# Editing a nanobody against an Actinomadura SUKH-4 family immunity protein

The starting design was a 123-residue nanobody modelled against a SUKH-4 family immunity protein from Actinomadura, or possibly one domain of it.

Target: GPSPGPPPAAAPPAAPLGPDRLNELLTRVFGHGAVHRYTPAEVSAAGLAPHVAADLTGAGLPMRIPYLFDLGPLRPMADALGRTGAPHAGRFADLWAFGGDGMCVLGVGADDGRVRAVDPYEGTARFVNGDVAAFARSLALLTRGRQRMAAARDPYLVGKVVAGLQEQLAGIDREALREEDHWWSLIVEQLWHGLL

Starting design: QVQLVESGGGLVQAGGSLRLSCAASGSTESIIAMGWYRQAPGKERELVAAIPSNGKTYYADSVKGRFTISRDNAKNTVYLQMNSLKPEDTAVYYCNFMKLRRVGGLLYPTDYWGKGTPVTVSS

Computed backbone of the complex, before any changes:
Amino acid sequence: GPSPGPPPAAAPPAAPLGPDRLNELLTRVFGHGAVHRYTPAEVSAAGLAPHVAADLTGAGLPMRIPYLFDLGPLRPMADALGRTGAPHAGRFADLWAFGGDGMCVLGVGADDGRVRAVDPYEGTARFVNGDVAAFARSLALLTRGRQRMAAARDPYLVGKVVAGLQEQLAGIDREALREEDHWWSLIVEQLWHGLL
Amino acid sequence: QVQLVESGGGLVQAGGSLRLSCAASGSTESIIAMGWYRQAPGKERELVAAIPSNGKTYYADSVKGRFTISRDNAKNTVYLQMNSLKPEDTAVYYCNFMKLRRVGGLLYPTDYWGKGTPVTVSS
């Protein structure tokens, strides 16, 4: 067969969704009762910038995605890391933890709203998304993509689904896939290997 | 680069069996799938069987129950056991390895192909 052609042009940015429309999408994908909208009281204690708080109270986050993500209480990153007994628990004071992927604790910057995954034992953080809305929307895309992968009859069709999903994720948040060690880049690699 | 060498083809009577082998050499990191395709004269190349990294095998409907794909990761080798062969299985069989290539932060599959091994099933 032919060699791969030149790389595809960068996907155009996806139009943003407001919190209510994003919540509707999340509810459609994950089901009624499976999306958590934080209360204003929960977010006010965290001192989050208004746009960060709005994403959490308005759009919400899915509570569970098997083998990928579990939502937890919103709490200071140092507290979340301390519960694991890991070294470096005092780092990342600017982050508020909201969940995990089984290996890393995911959190949001109180001021910049960026989502990062913290490895508690190495004391490092990898980029996830530029904001919580992008993260939530990307989780919905992944979930729909995994459903299409499960329905595919052969590995060529699975590969086409993964390629399309990668483009859609880049359209939501180009930075999420910029470096091979970013959180979404690792997820996409696992999808190509059929591990998720 | 990956180089693929097929073996095991030939002439066999209907009802017989053959085992095809395909050994990969060179840079074999990031291989996400191995498979066998075939092309009969005047027809398009078709996927016969595939074994992705996760081990969930695929078979074309026309060969299901008769052909078995397997792999030996230590030897970077994929096999196709072909039983109960029919004249309509006559084709050149091609080994395919699919390897990931990263470009601009995105991952793209690249296909590597063997030169093909002819299989003829006589009635």

Numbering is sequential along each chain and follows no antibody scheme. The binder's Ile32 in CDR1 and Leu100, Leu107 and Pro109 in CDR3 gathered around Trp192 on a target helix. CDR3 also lay against the target's proline-rich N-terminus, and its Arg102 formed salt bridges with target Glu180 and Glu189. In CDR2, Ser53 and Asn54 hydrogen-bonded to target His193 and Gly194, respectively, while Tyr58 rested against target Asp154 and Pro155.

All structures here were predicted, and every binding outcome was computed from their interfaces rather than measured.

## Trial 1: G105H + L106V + L107V

G105H + L106V + L107V ranked far lower than the starting design. Binder Leu106 had contacted target Gln166 and Leu177, and Leu107 had covered target Glu189 and Trp192. The shorter valines may have fallen short of these surfaces, but the variant could not be placed reliably.

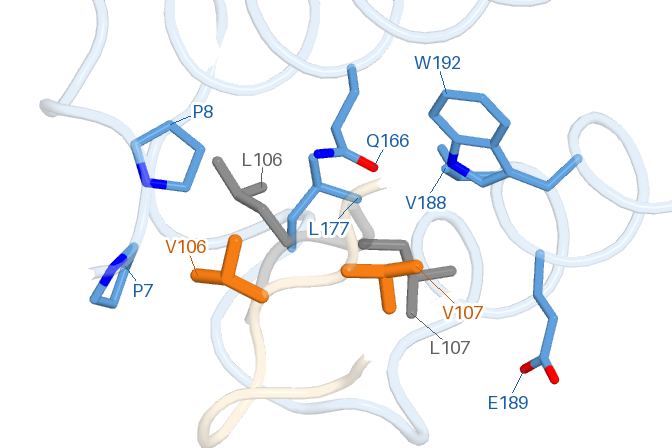
L107V and L106V near target Gln166, Leu177 and Trp192, with old side chains gray, new ones orange and target residues blue. These views use one predicted model apiece and draw its polar contacts as dashes; the discussion ignores those that don't recur across predictions.

## Trial 2: R101I + L107Y + T110D

R101I + L107Y + T110D left predicted binding about the same. Binder Tyr107 kept the backbone hydrogen bond to target Gln166 and added contact with target Val188. Ile101 only grazed target Pro4, which Asp110 still touched. Small gains and losses may have cancelled, and the starting design was retained.

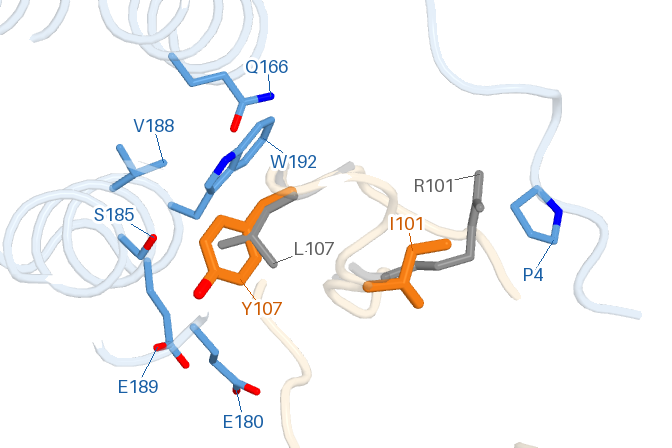
L107Y and R101I with target Pro4, Gln166, Val188 and Trp192.

## Trial 3: S53Q + Y58R + L100V

S53Q + Y58R + L100V was predicted to weaken binding greatly. The original residues had engaged the target at His193, at Asp154 and Pro155, and at Trp192, respectively. With separate patches altered together and no dependable pose, the loss could not be traced to one edit.

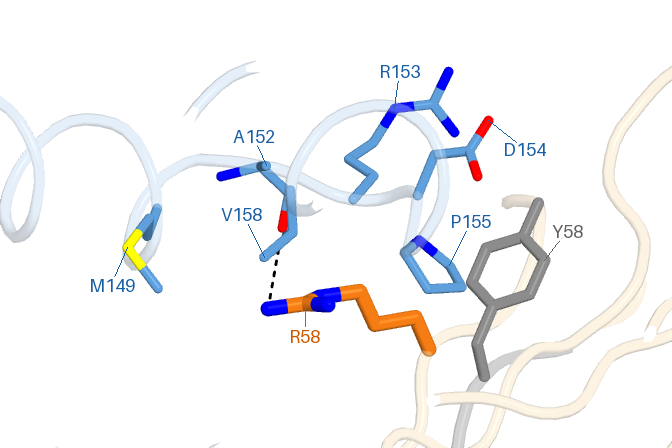
Y58R beside target Arg153, Asp154 and Pro155.

## Trial 4: A50R + L107F + T110P

A50R + L107F + T110P ranked about level with the starting design and was not kept. Binder Phe107 extended the leucine's contacts to target Ser185 and Val188, Pro110 stayed against target Pro4, and Arg50 found no lasting partner. A ring again fitted at 107 without a net gain for the combination.

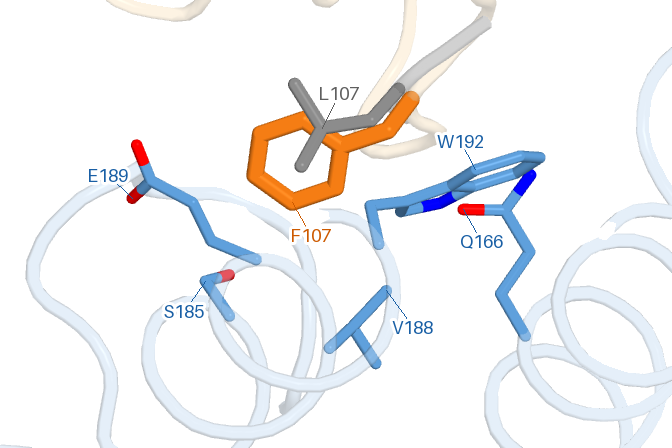
L107F with target Ser185, Val188, Glu189 and Trp192.

## Trial 5: S53G + Y108W

S53G + Y108W underperformed badly in silico. Glycine removed the binder hydroxyl that had bonded to target His193, while tryptophan enlarged the ring that had lain against target Pro8. Either could have mattered, since the variant's placement was uncertain.

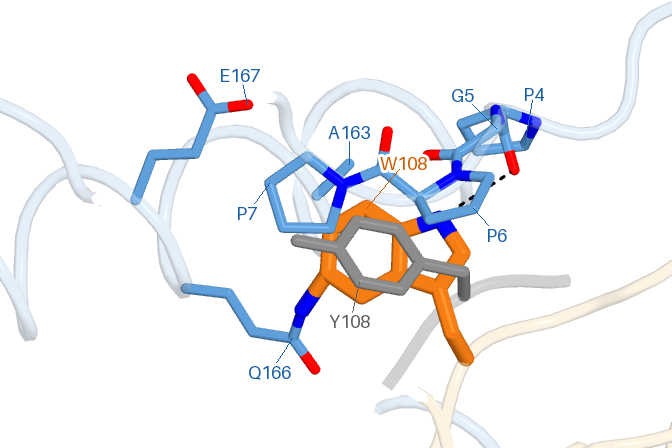
Y108W near target Pro4, Pro7 and Glu167.

## Trial 6: Y58H + R102S + P109G

Y58H + R102S + P109G was predicted to destabilize the complex severely. Serine could not reproduce the salt bridges from binder Arg102 to target Glu180 and Glu189, and glycine lacked the proline ring that had met target Trp192. These were plausible costs, though no reliable pose emerged to support them.

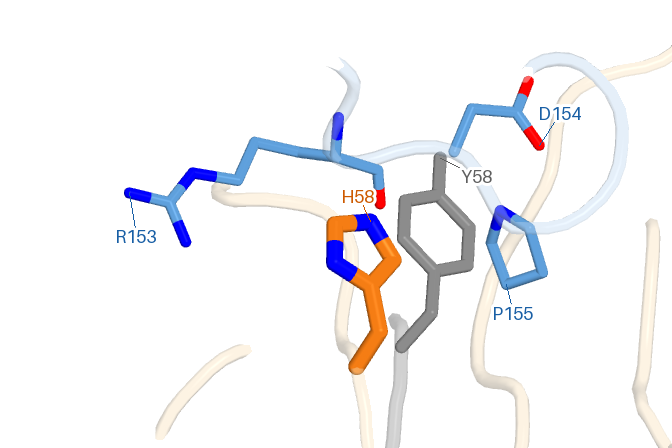
Y58H beside target Arg153, Asp154 and Pro155.

## Trial 7: I32N + R102D

With I32N + R102D, the design ranked far lower. Asparagine put a polar group where binder Ile32 had covered target Trp192 and His193, and aspartate reversed the charge facing the target's glutamates. Lost packing and repulsion were possible causes, but the binding geometry was unresolved.

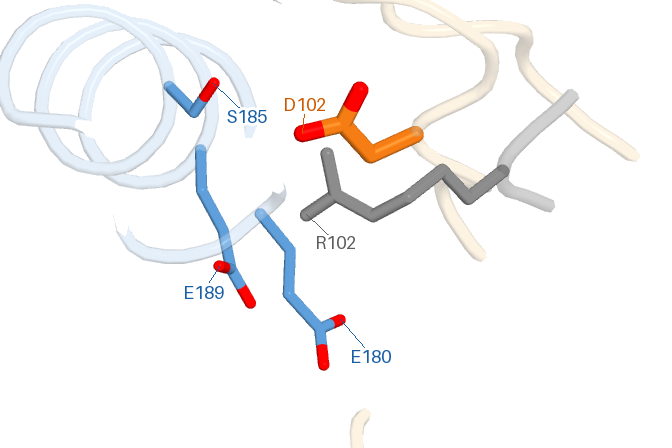
R102D, laid onto the earlier design's pose, with target Glu180, Ser185 and Glu189.

## Trial 8: R102N + G105Y

R102N + G105Y was predicted to impair binding sharply. The binder lost its charge at 102 and gained a large ring where Gly105 had just brushed target Leu177 and Arg178. Without a trustworthy pose, crowding and missing salt bridges remained conjectures.

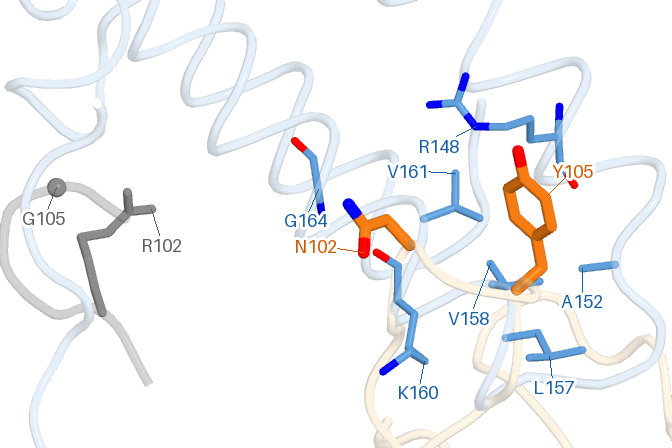
R102N and G105Y, laid onto the earlier design's pose, with target Arg148, Leu157 and Lys160.

## Trial 9: R101L + L106R + L107Y

R101L + L106R + L107Y outperformed the starting design in silico and became the best design so far. Binder Arg106 kept the leucine's contact with target Gln166 and added a salt bridge to target Glu167. Tyr107 spread across target Ser185, Val188, Glu189 and Trp192, while Leu101 let go of target Pro4. Since L107Y had appeared in trial 2 without a gain, the new charge pair was a plausible contributor, although it was never isolated. All three edits were carried forward.

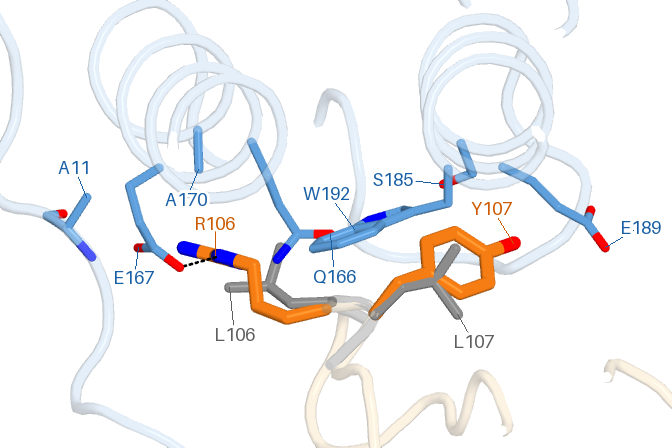
L107Y and L106R with target Gln166, Glu167, Glu189 and Trp192.

## Trial 10: I31F + G105I

I31F + G105I ranked lower than the best design so far. Binder Ile105 lay along the target loop from Leu177 to Glu180, while Phe31 remained peripheral. The pose shifted, bringing binder Ala33, Gly35 and Tyr37 to target Tyr156 but breaking contacts from binder Ile32 and Ser53 to target His193. The added packing apparently did not repay the disruption.

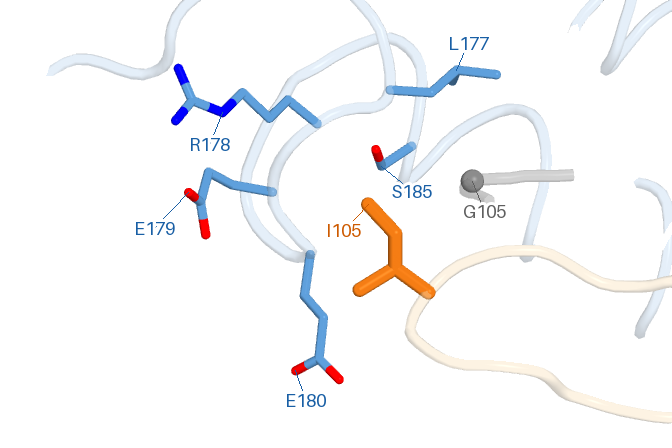
G105I, with the old binder laid onto the new pose, beside target Leu177 to Glu180.

## Trial 11: A50G + Y108D + T110P

A50G + Y108D + T110P was predicted to weaken binding greatly. Binder Ala50 and Thr110 had made little or no steady contact, whereas Tyr108 had leaned on target Pro8. Aromatic rings pair well with proline, so aspartate may have suited that surface poorly, though the variant had no convincing placement.

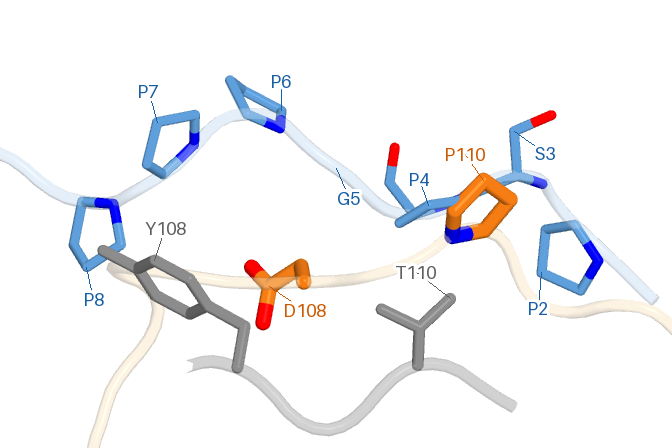
Y108D and T110P, laid onto the earlier design's pose, along target Pro2 to Pro8.

## Trial 12: P52A + M98W

P52A + M98W was predicted to strengthen binding greatly and became the best design so far. Neither binder position had held a steady contact before. Now Ala52 met target Pro155, and Trp98 lay against target Tyr156 and Gly159, where the absence of a glycine side chain can leave room for a broad ring.

The pose shifted, and binder Ala33, Tyr37 and the Gly35 backbone engaged target Tyr156, while binder Leu47 and Tyr58 left target Pro155. Trial 10 had gained similar Tyr156 contacts yet ranked lower, so the new side chains probably mattered too. Their shares could not be separated, and both were carried forward.

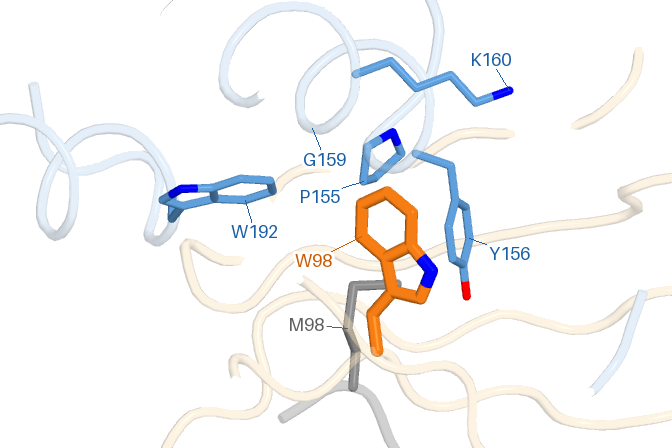
M98W with target Pro155, Tyr156, Gly159 and Lys160.

## Trial 13: R102Y + Y107N + D111E

R102Y + Y107N + D111E underperformed the best design so far in silico. Binder Tyr102 still touched target Glu180 but could not form the salt bridge. Asn107 hydrogen-bonded to target Glu189 while giving up target Val188. New contacts from binder Glu111 to target Ser3 and Pro4 seemingly did not compensate.

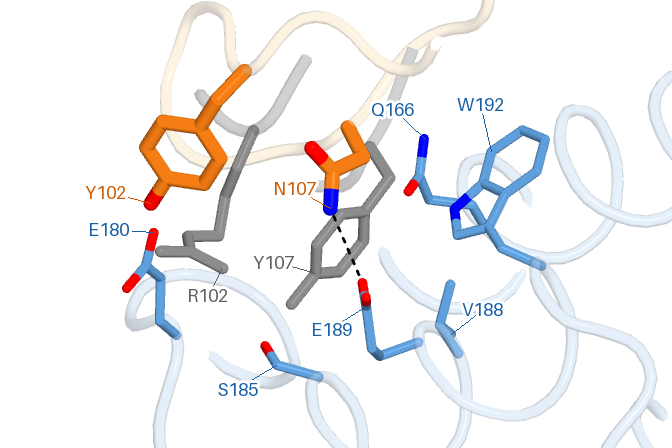
Y107N and R102Y with target Glu180, Val188, Glu189 and Trp192.

## Trial 14: Y58N + P109M

Y58N + P109M was predicted to destabilize the complex substantially. Both new side chains found partners: Asn58 hydrogen-bonded to target Arg153, and Met109 reached target Tyr156 as well as Trp192. However, the pose moved, and binder Ala33, Gly35 and Tyr37 lost their hold on target Tyr156, which probably outweighed the local gains.

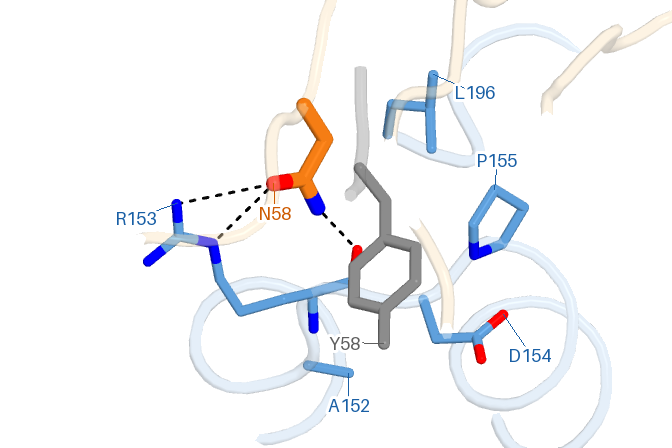
Y58N beside target Arg153, Asp154 and Pro155.

## Trial 15: A50H + Y107N + Y108F

The A50H + Y107N + Y108F variant ranked far lower. Binder Ala50 had by now been sitting against target Pro155 and Tyr156, where histidine may have been too bulky. The ring at 107 and the hydroxyl at 108 were also removed, and the pose was too uncertain to distinguish these effects.

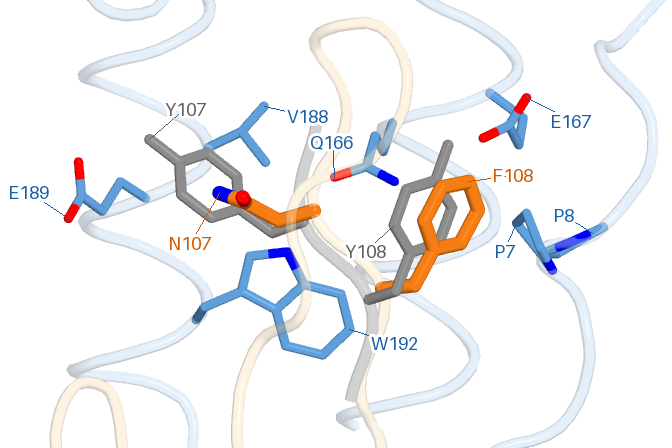
Y107N and Y108F with target Pro7, Pro8, Gln166 and Trp192.

## Trial 16: G105H + Y107T + Y108V

G105H + Y107T + Y108V was predicted to impair binding severely. The backbone of binder Gly105 had hydrogen-bonded to target Leu177, Arg178 and Ser185, whereas His105 engaged only Arg178. Thr107 lost target Val188 and Glu189, and Val108 lost target Pro8. Together these changes suggested a looser grip by the CDR3 tip.

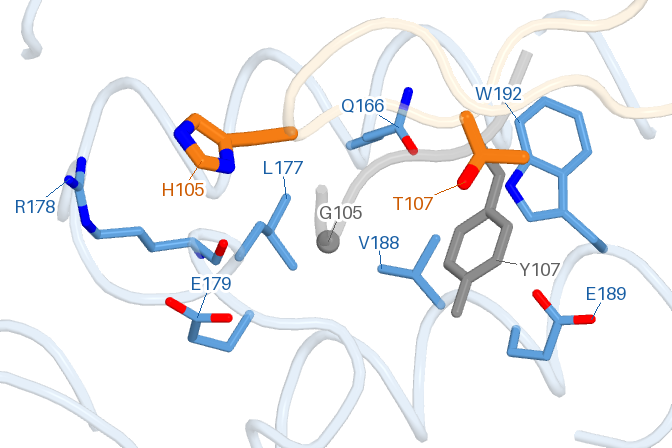
Y107T and G105H with target Leu177, Arg178, Val188 and Trp192.

## Trial 17: W98L + Y107S + P109L

W98L + Y107S + P109L roughly matched the best design so far in silico and was not kept. Binder Leu98 retained target Tyr156, and Leu109 took over the contact with target Gly159. Ser107 covered less surface but preserved the backbone bond to target Gln166 and contact with target Trp192. Redistributed packing may have offset the losses, which included the salt bridge from binder Arg102 to target Glu180.

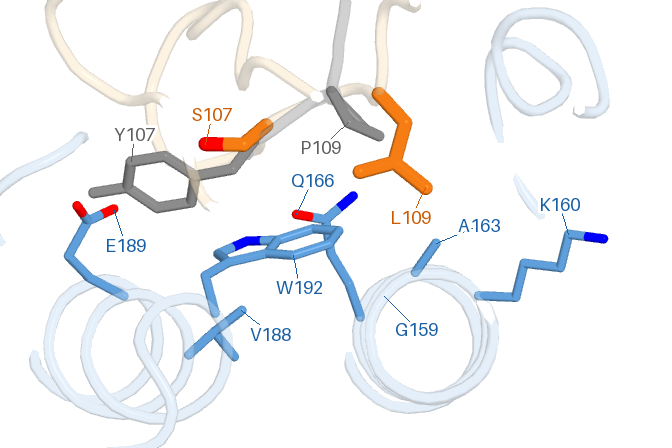
Y107S and P109L with target Gly159, Gln166 and Trp192.

## Trial 18: S30P + L100I

S30P + L100I ranked far lower than the best design so far. Like the residues they replaced, binder Pro30 skimmed target His193 and Ile100 contacted target Trp192. Nearby, binder Ile32, Ser53 and Asn54 lost contacts with target His193 and Gly194. Proline's rigidity or isoleucine's branching may have displaced the loops, but the contacts did not fully explain so large a drop.

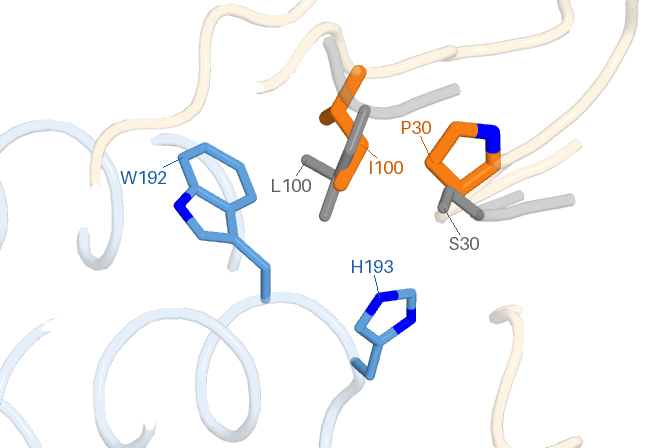
L100I and S30P with target Trp192 and His193.

## Final design: P52A + M98W + R101L + L106R + L107Y

The overall best was the design from trial 12, which included the edits from trial 9. It ranked far higher than the starting design, and its interface was predicted with confidence.

Final sequence: QVQLVESGGGLVQAGGSLRLSCAASGSTESIIAMGWYRQAPGKERELVAAIASNGKTYYADSVKGRFTISRDNAKNTVYLQMNSLKPEDTAVYYCNFWKLLRVGGRYYPTDYWGKGTPVTVSS

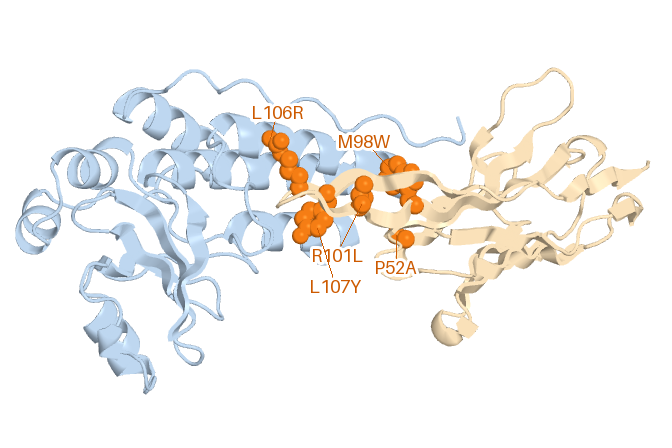
The whole final complex, with the target pale blue, the binder pale orange and side chains that differ from the start as orange spheres.

## What this target wants from a binder

The predictions favored enclosing the target's Tyr156 and Trp192. Around Tyr156 and neighboring Pro155, the binder combined small alanines at 33, 50 and 52 with Tyr37 and a hydrophobic residue at 98, either tryptophan or, in one combination, leucine. Trp192 was served by the binder's nonpolar Ile32, Leu100 and Pro109.

Along CDR3, the favored pattern was arginine at 102 and 106 facing target Glu180 and Glu167, glycine at 105 for close backbone bonding, and tyrosine at 108 against target Pro7 and Pro8. Position 107 bonded to target Gln166 through its backbone and accepted tyrosine, phenylalanine or even serine in suitable combinations. In CDR2, polar Ser53 and Asn54 held target His193 and Gly194, with Tyr58 against target Arg153 and Asp154.

The predictions argued against bulk at binder position 105, β-branched residues at 100, and replacing Ser53, Tyr58, Arg102 or Tyr108. Every variant with such an edit ranked lower, although each carried other edits too. New local contacts were a poor guide when established ones were lost elsewhere.